The target was a bacterial DUF86 domain-containing protein, possibly a single domain of it. Its site was a mostly helical surface, where aliphatic and aromatic side chains lay among charged ones, with a few loop residues alongside.

Target sequence: MNKSVKPHLFHILEECEFLVNKSENLSYSEFIKDQTLMRAFVRSLEIIGEAAKNIDSDFRAEHPEIPWKSMAGMRDKLYT

The starting design was a 76-residue minibinder with three helices: MSKAAEKILRYAKKNNIDYTKVDEEAFDKAMKAVVQMANGKVDDDLEDKLKELAKEMAKLGILIIIIIEELEKEEQ

Here is the predicted structure of the unmutated complex.
Amino acid sequence: MNKSVKPHLFHILEECEFLVNKSENLSYSEFIKDQTLMRAFVRSLEIIGEAAKNIDSDFRAEHPEIPWKSMAGMRDKLYT
Amino acid sequence: MSKAAEKILRYAKKNNIDYTKVDEEAFDKAMKAVVQMANGKVDDDLEDKLKELAKEMAKLGILIIIIIEELEKEEQ
């Protein structure tokens, strides 16, 4: 059985680590002054959303503990 | 276990993260706050929302780790 799901899962995991690490070590005042970091945060969220969309719908149905809809809806949040 | 997984697990232990469920409302609010901030909209609640983002991302990461381990176990 072809399980191309794993590369997408690793992409999500790596972006989760980036966001956790940067959020844990960052003050609010530093974040609002750092446009490069803000764009990196947005890009990481976009990568998570893109990876979620590329995961097979049957696989997503097997794992309801993961907020697939919230992850995939990332672009809509950019415009509201 | 990847380096990303090790770092997330370390964060989760340090912060006593309960990963049994992701709070989807908190997840959505935190993501929206980051996007609005990147578009130049200052939000008085941003600091709290960034802390919520870290928690929800750690929960998501742990759930993903579990799934990856299950898949790798089946490959043996």

Each round applied a set of swaps to the parent sequence, meaning the best design up to that point. All structures were predicted, and every verdict on binding was computed from them rather than measured.

## Round 1: D28E+L63F

Introducing D28E+L63F was predicted to leave binding intact, and the parent sequence stayed. On helix 2, the longer E28 kept the hydrogen bond to target S70 but lost the salt bridge to target K77. On helix 3, F63 lay against target E65 and I66, as leucine had.

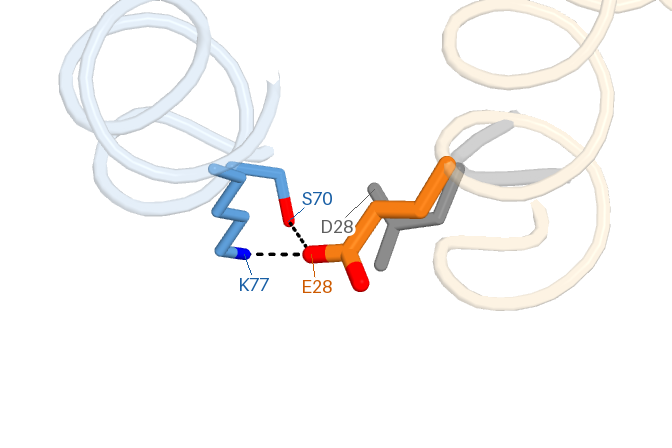
D28E is shown with the old side chain in gray, the new one in orange, and target S70 and K77 in blue. The close-ups each come from a single predicted structure, whose polar contacts are dashed; the description keeps to bonds found in a majority of the models.

## Round 2: K7Q+M31F

The model suggested that K7Q+M31F left affinity where it was, so neither swap was kept. Q7, on helix 1, still rested on target E17. On helix 2, the new phenylalanine retained target L45 and M74 and traded K77 for L78, apparently an even exchange of hydrophobic side chains.

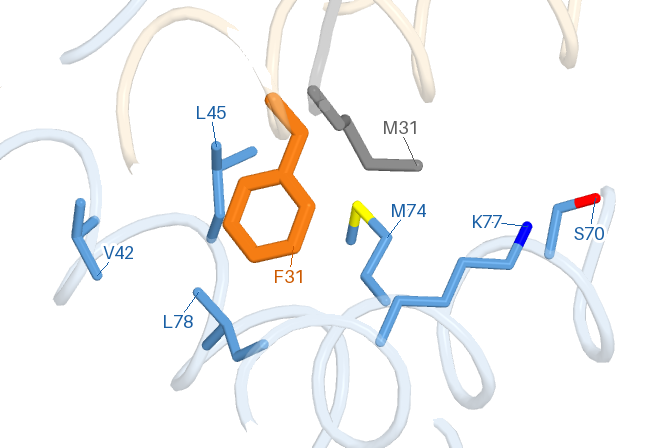
M31F is shown among target L45, M74, K77 and L78.

## Round 3: I8R+E72Q

I8R+E72Q amounted to a predicted downgrade to binding and was dropped. On helix 1, I8 had nestled against target L13, C16 and E17, whereas arginine only grazed E17. On helix 3, Q72 gave up the salt bridge to target K6. Either loss could have been responsible.

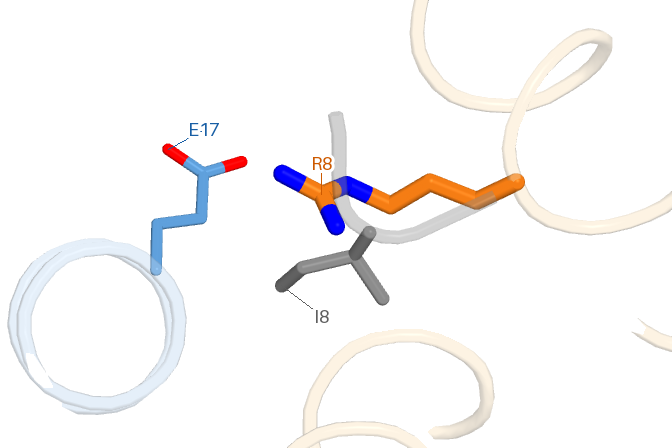
I8R is shown near target E17, with the old binder laid onto the new pose.

## Round 4: K14E+L46G+E47L

Introducing K14E+L46G+E47L left predicted binding about the same, and the parent sequence stood. Position 14 went from a salt bridge with target E24 to facing it with a like charge. Early in helix 3, G46 all but lost target Y28, and L47 shifted from Y28 to S27. Those original contacts therefore seemed dispensable.

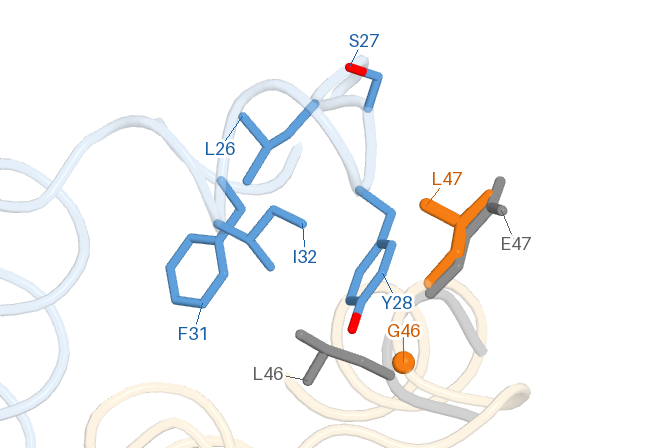
E47L and L46G are shown beside target L26, S27 and Y28.

## Round 5: K7R+Y11R+D43M

The model put affinity lower than before with K7R+Y11R+D43M, which was discarded. Both helix 1 arginines kept the old packing and added salt bridges, R7 to target E17 and R11 to target E24. Loop residue 43 retained its backbone hydrogen bond to target Y28. Although binder M37 lost target M38, the contacts did not readily explain the decline.

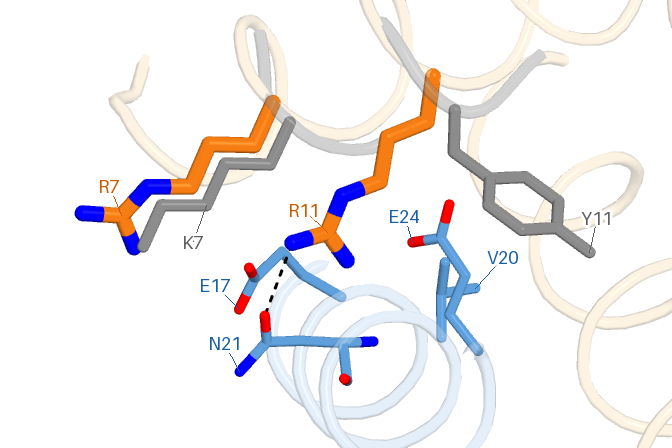
Y11R and K7R are shown with target E17, V20, N21 and E24.

## Round 6: I8R+V34I+L63N

I8R+V34I+L63N was a downgrade in computed binding and was not kept. R8 formed a salt bridge with target E17 but again lost L13 and C16. I34 still met target F41 and L45, and N63 still met target E65 and I66. Suspicion thus fell on the lost hydrophobic packing at position 8.

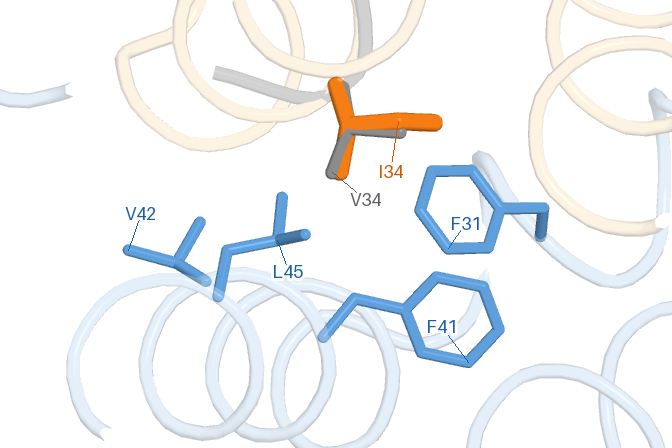
V34I is shown among target F31, F41, V42 and L45.

## Round 7: N39L+L50R

Introducing N39L+L50R was expected to leave binding intact, so the parent sequence remained. On helix 2, position 39 went from no stable contact to brushing target Q35. On helix 3, R50 kept leucine's contact with target F31 and hydrogen-bonded to the backbone of target S23 and L26, with no evident net benefit.

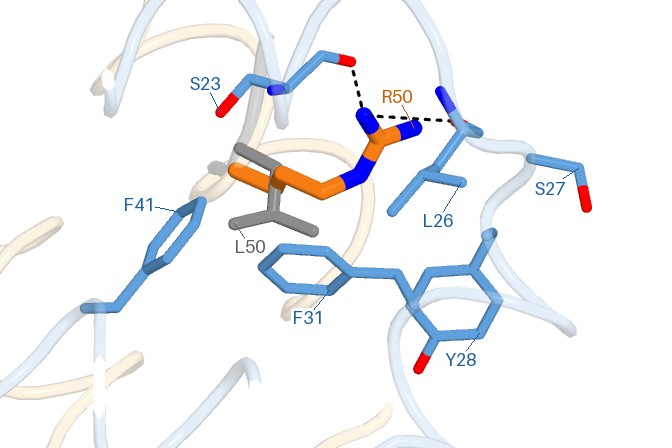
L50R is shown with target S23, L26, Y28 and F31.

## Round 8: E24Q+E47L+E75Q

The model suggested that E24Q+E47L+E75Q left affinity much as it was, and the swaps were set aside. The three binder glutamates had engaged target P67, Y28 and K6, respectively, the last through a salt bridge. Their replacements only skimmed the target, so none of these charges appeared essential.

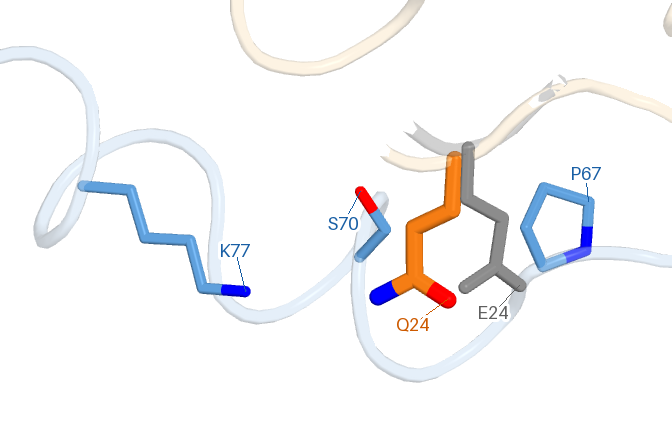
Binder swap E24Q is shown near target P67, S70 and K77.

## Round 9: S2I+I8H+E72M

S2I+I8H+E72M counted as a predicted downgrade and was dropped. Loop position 2 lost its faint contact with target L13. H8 kept target E17 but lost L13 and C16, while M72 no longer engaged target K6. As with arginine at position 8, binder A4 and K7 also lost target E17, suggesting that isoleucine helped seat helix 1.

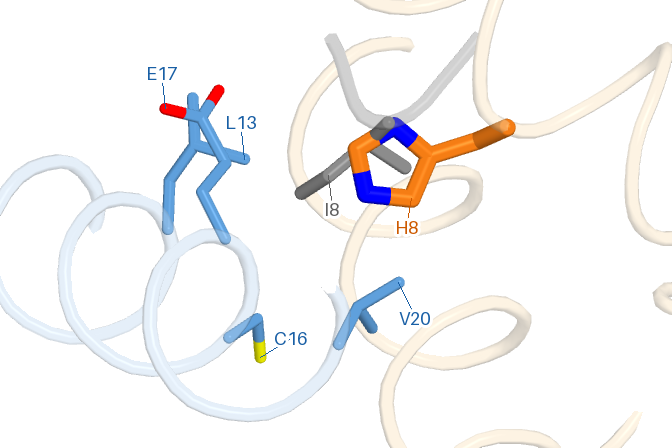
I8H is shown with target L13, C16, E17 and V20.

## Round 10: L50F+I67R

Introducing L50F+I67R was predicted to raise binding, and this design became the parent sequence. Where leucine had met only target F31, F50 reached an aromatic cluster of target Y28, F31 and F41. Further along helix 3, R67 lost target I66 but kept F59 and H63, adding a hydrogen bond to H63 and a salt bridge to E65. Arginine plausibly suited this spot because its stem could pack while its tip found polar partners. Neither swap was tested alone.

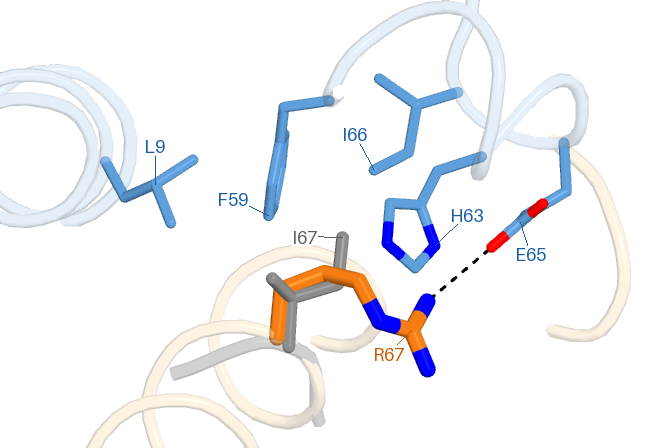
I67R is shown among target F59, H63, E65 and I66.

## Round 11: I64L+R67Q+L71W

In the model, I64L+R67Q+L71W left affinity lower than that of the new parent sequence, which was retained. L64 kept target I12 but exchanged L9 for L13, and the bulky W71 added target V5 and L9 to K6 and F59. Q67 preserved the hydrogen bond to target H63 but lost the salt bridge to E65. The missing charge may have mattered, as may the altered packing along helix 3.

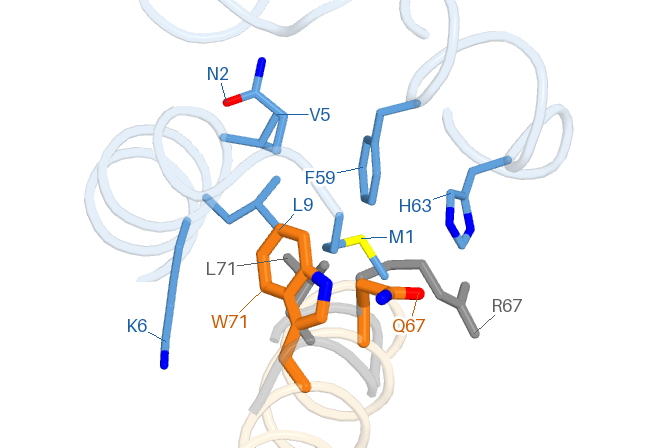
L71W and R67Q are shown with target V5, K6, L9, F59 and H63.

## Round 12: A4M+E47R+L53K

A4M+E47R+L53K was a large downgrade to predicted binding and was discarded. M4, on helix 1, added target L13 to E14 and E17, while R47 stayed against target Y28. On helix 3, K53 kept leucine's contact with target F41 and hydrogen-bonded to S23, but binder F50 lost target F41. Placing a charge against that hydrophobic ring was a likely cost, though it was not isolated.

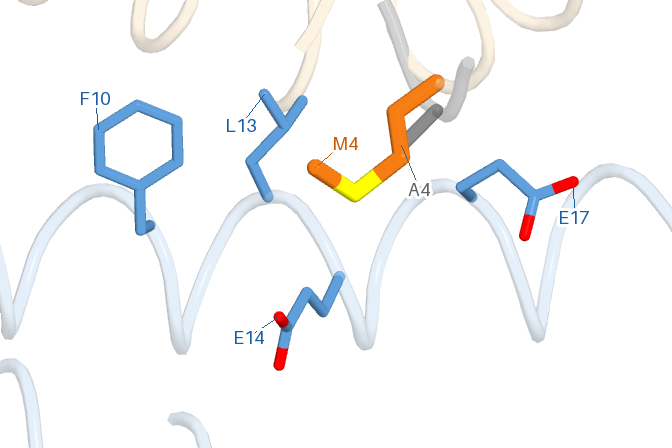
A4M is shown beside target F10, L13, E14 and E17.

## Round 13: A54L+E72Y

Introducing A54L+E72Y lowered computed binding, so the parent sequence stayed. On helix 3, A54 had scarcely reached target V20 and S23, whereas leucine pressed against both and against target E24. Y72 moved from target K6 to F10, and binder R67 lost its hydrogen bond to target H63. The added bulk may have disturbed how the helix sat.

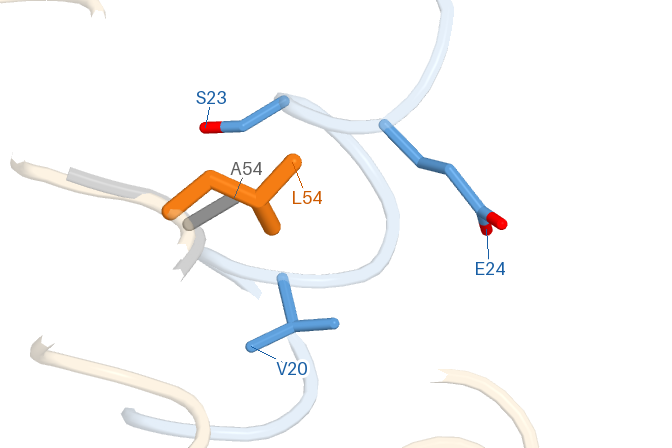
A54L is shown with target V20, S23 and E24.

## Round 14: M31Q+F50L

The model suggested that M31Q+F50L left affinity where it was, and the pair was not adopted. Q31 kept target L45 and M74, and traded contact with S70 for packing and a hydrogen bond with K77. L50 held target Y28 and F31 but lost F41. Both effects may have been small, or they may have cancelled.

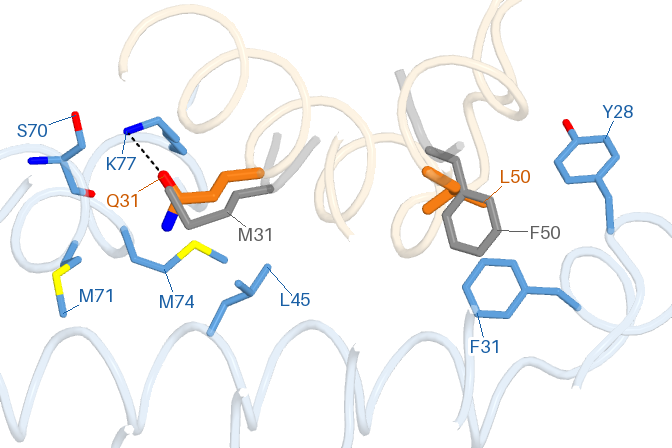
M31Q and F50L are shown with target Y28, F31, L45, M74 and K77.

## Round 15: K21R+M31Q+M37I

K21R+M31Q+M37I was a predicted upgrade to binding and gave the next parent sequence. Loop residue R21 settled against target E65, which lysine had only brushed, and neighboring binder V22 gained a backbone hydrogen bond to it. Q31 again hydrogen-bonded to target K77. On helix 2, I37 kept target Y28, F31 and I32 and added M38, so a branched side chain may have fitted that hydrophobic patch better. The credit belonged to the set.

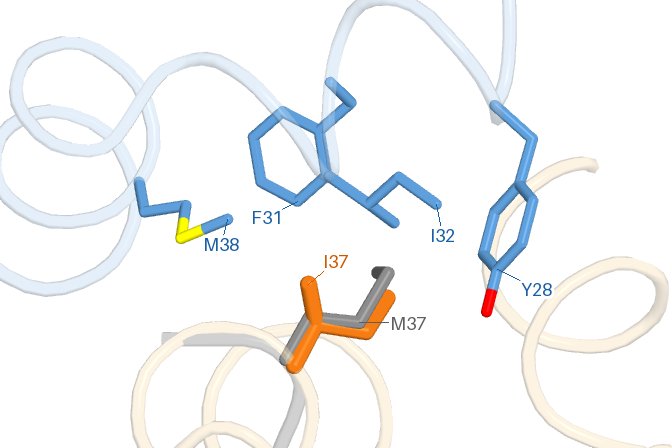
M37I is shown among target Y28, F31, I32 and M38.

## Round 16: E47Q+L63A+E75R

Introducing E47Q+L63A+E75R was predicted to leave binding intact, and the parent sequence was kept. Q47 still rested on target Y28, the small A63 kept target I66 but lost E65, and R75 lost the salt bridge to target K6. These helix 3 positions again seemed tolerant.

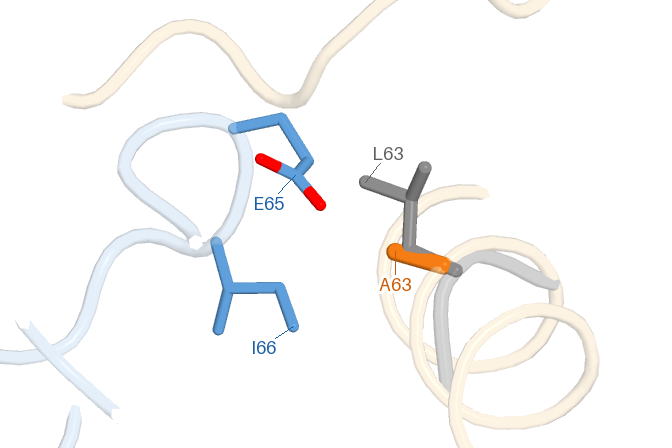
L63A is shown beside target E65 and I66.

## What the predictions favored

The best design came from round 15 and carried K21R+M31Q+M37I+L50F+I67R. It was predicted to bind far better than the starting design.

Final sequence: MSKAAEKILRYAKKNNIDYTRVDEEAFDKAQKAVVQIANGKVDDDLEDKFKELAKEMAKLGILIIIRIEELEKEEQ

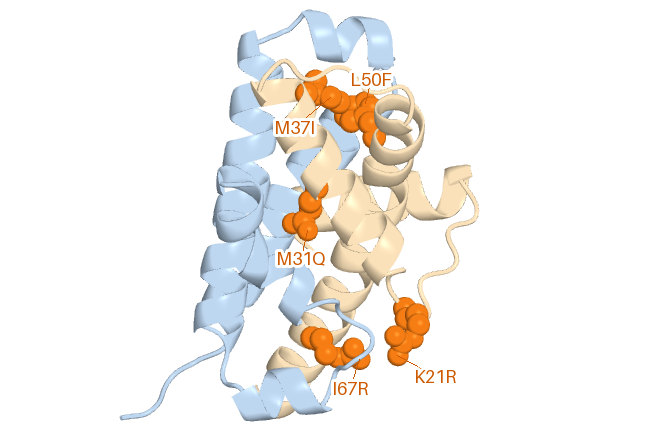
The final complex is shown with the target in pale blue, the binder in pale orange, and side chains that differ from the start as orange spheres.

The predictions favored a hydrophobic binding face with a few well-placed polar groups. Binder F27, V34, V35, M57, L60, I64 and I68 supplied much of the nonpolar contact, though most were never varied. Isoleucine was preferred at position 8, by target C16, and leucine at 53, against target F41. I37 and F50 covered the target's aromatic cluster. The favored polar residues, each gained alongside other swaps, were long enough to pack as well: arginines at 21 and 67 by target E65, and glutamine at 31 by target K77.

Binder positions 47 and 75 tolerated varied side chains, and 63 accepted phenylalanine or alanine. The predictions disfavored sets with arginine or histidine at 8, added bulk at 54, loss of R67 or E72, and above all the set with lysine at 53. Extra salt bridges from helix 1 brought no predicted gain in the sets tried, so the safer course was to preserve hydrophobic packing first and add polar contacts around it.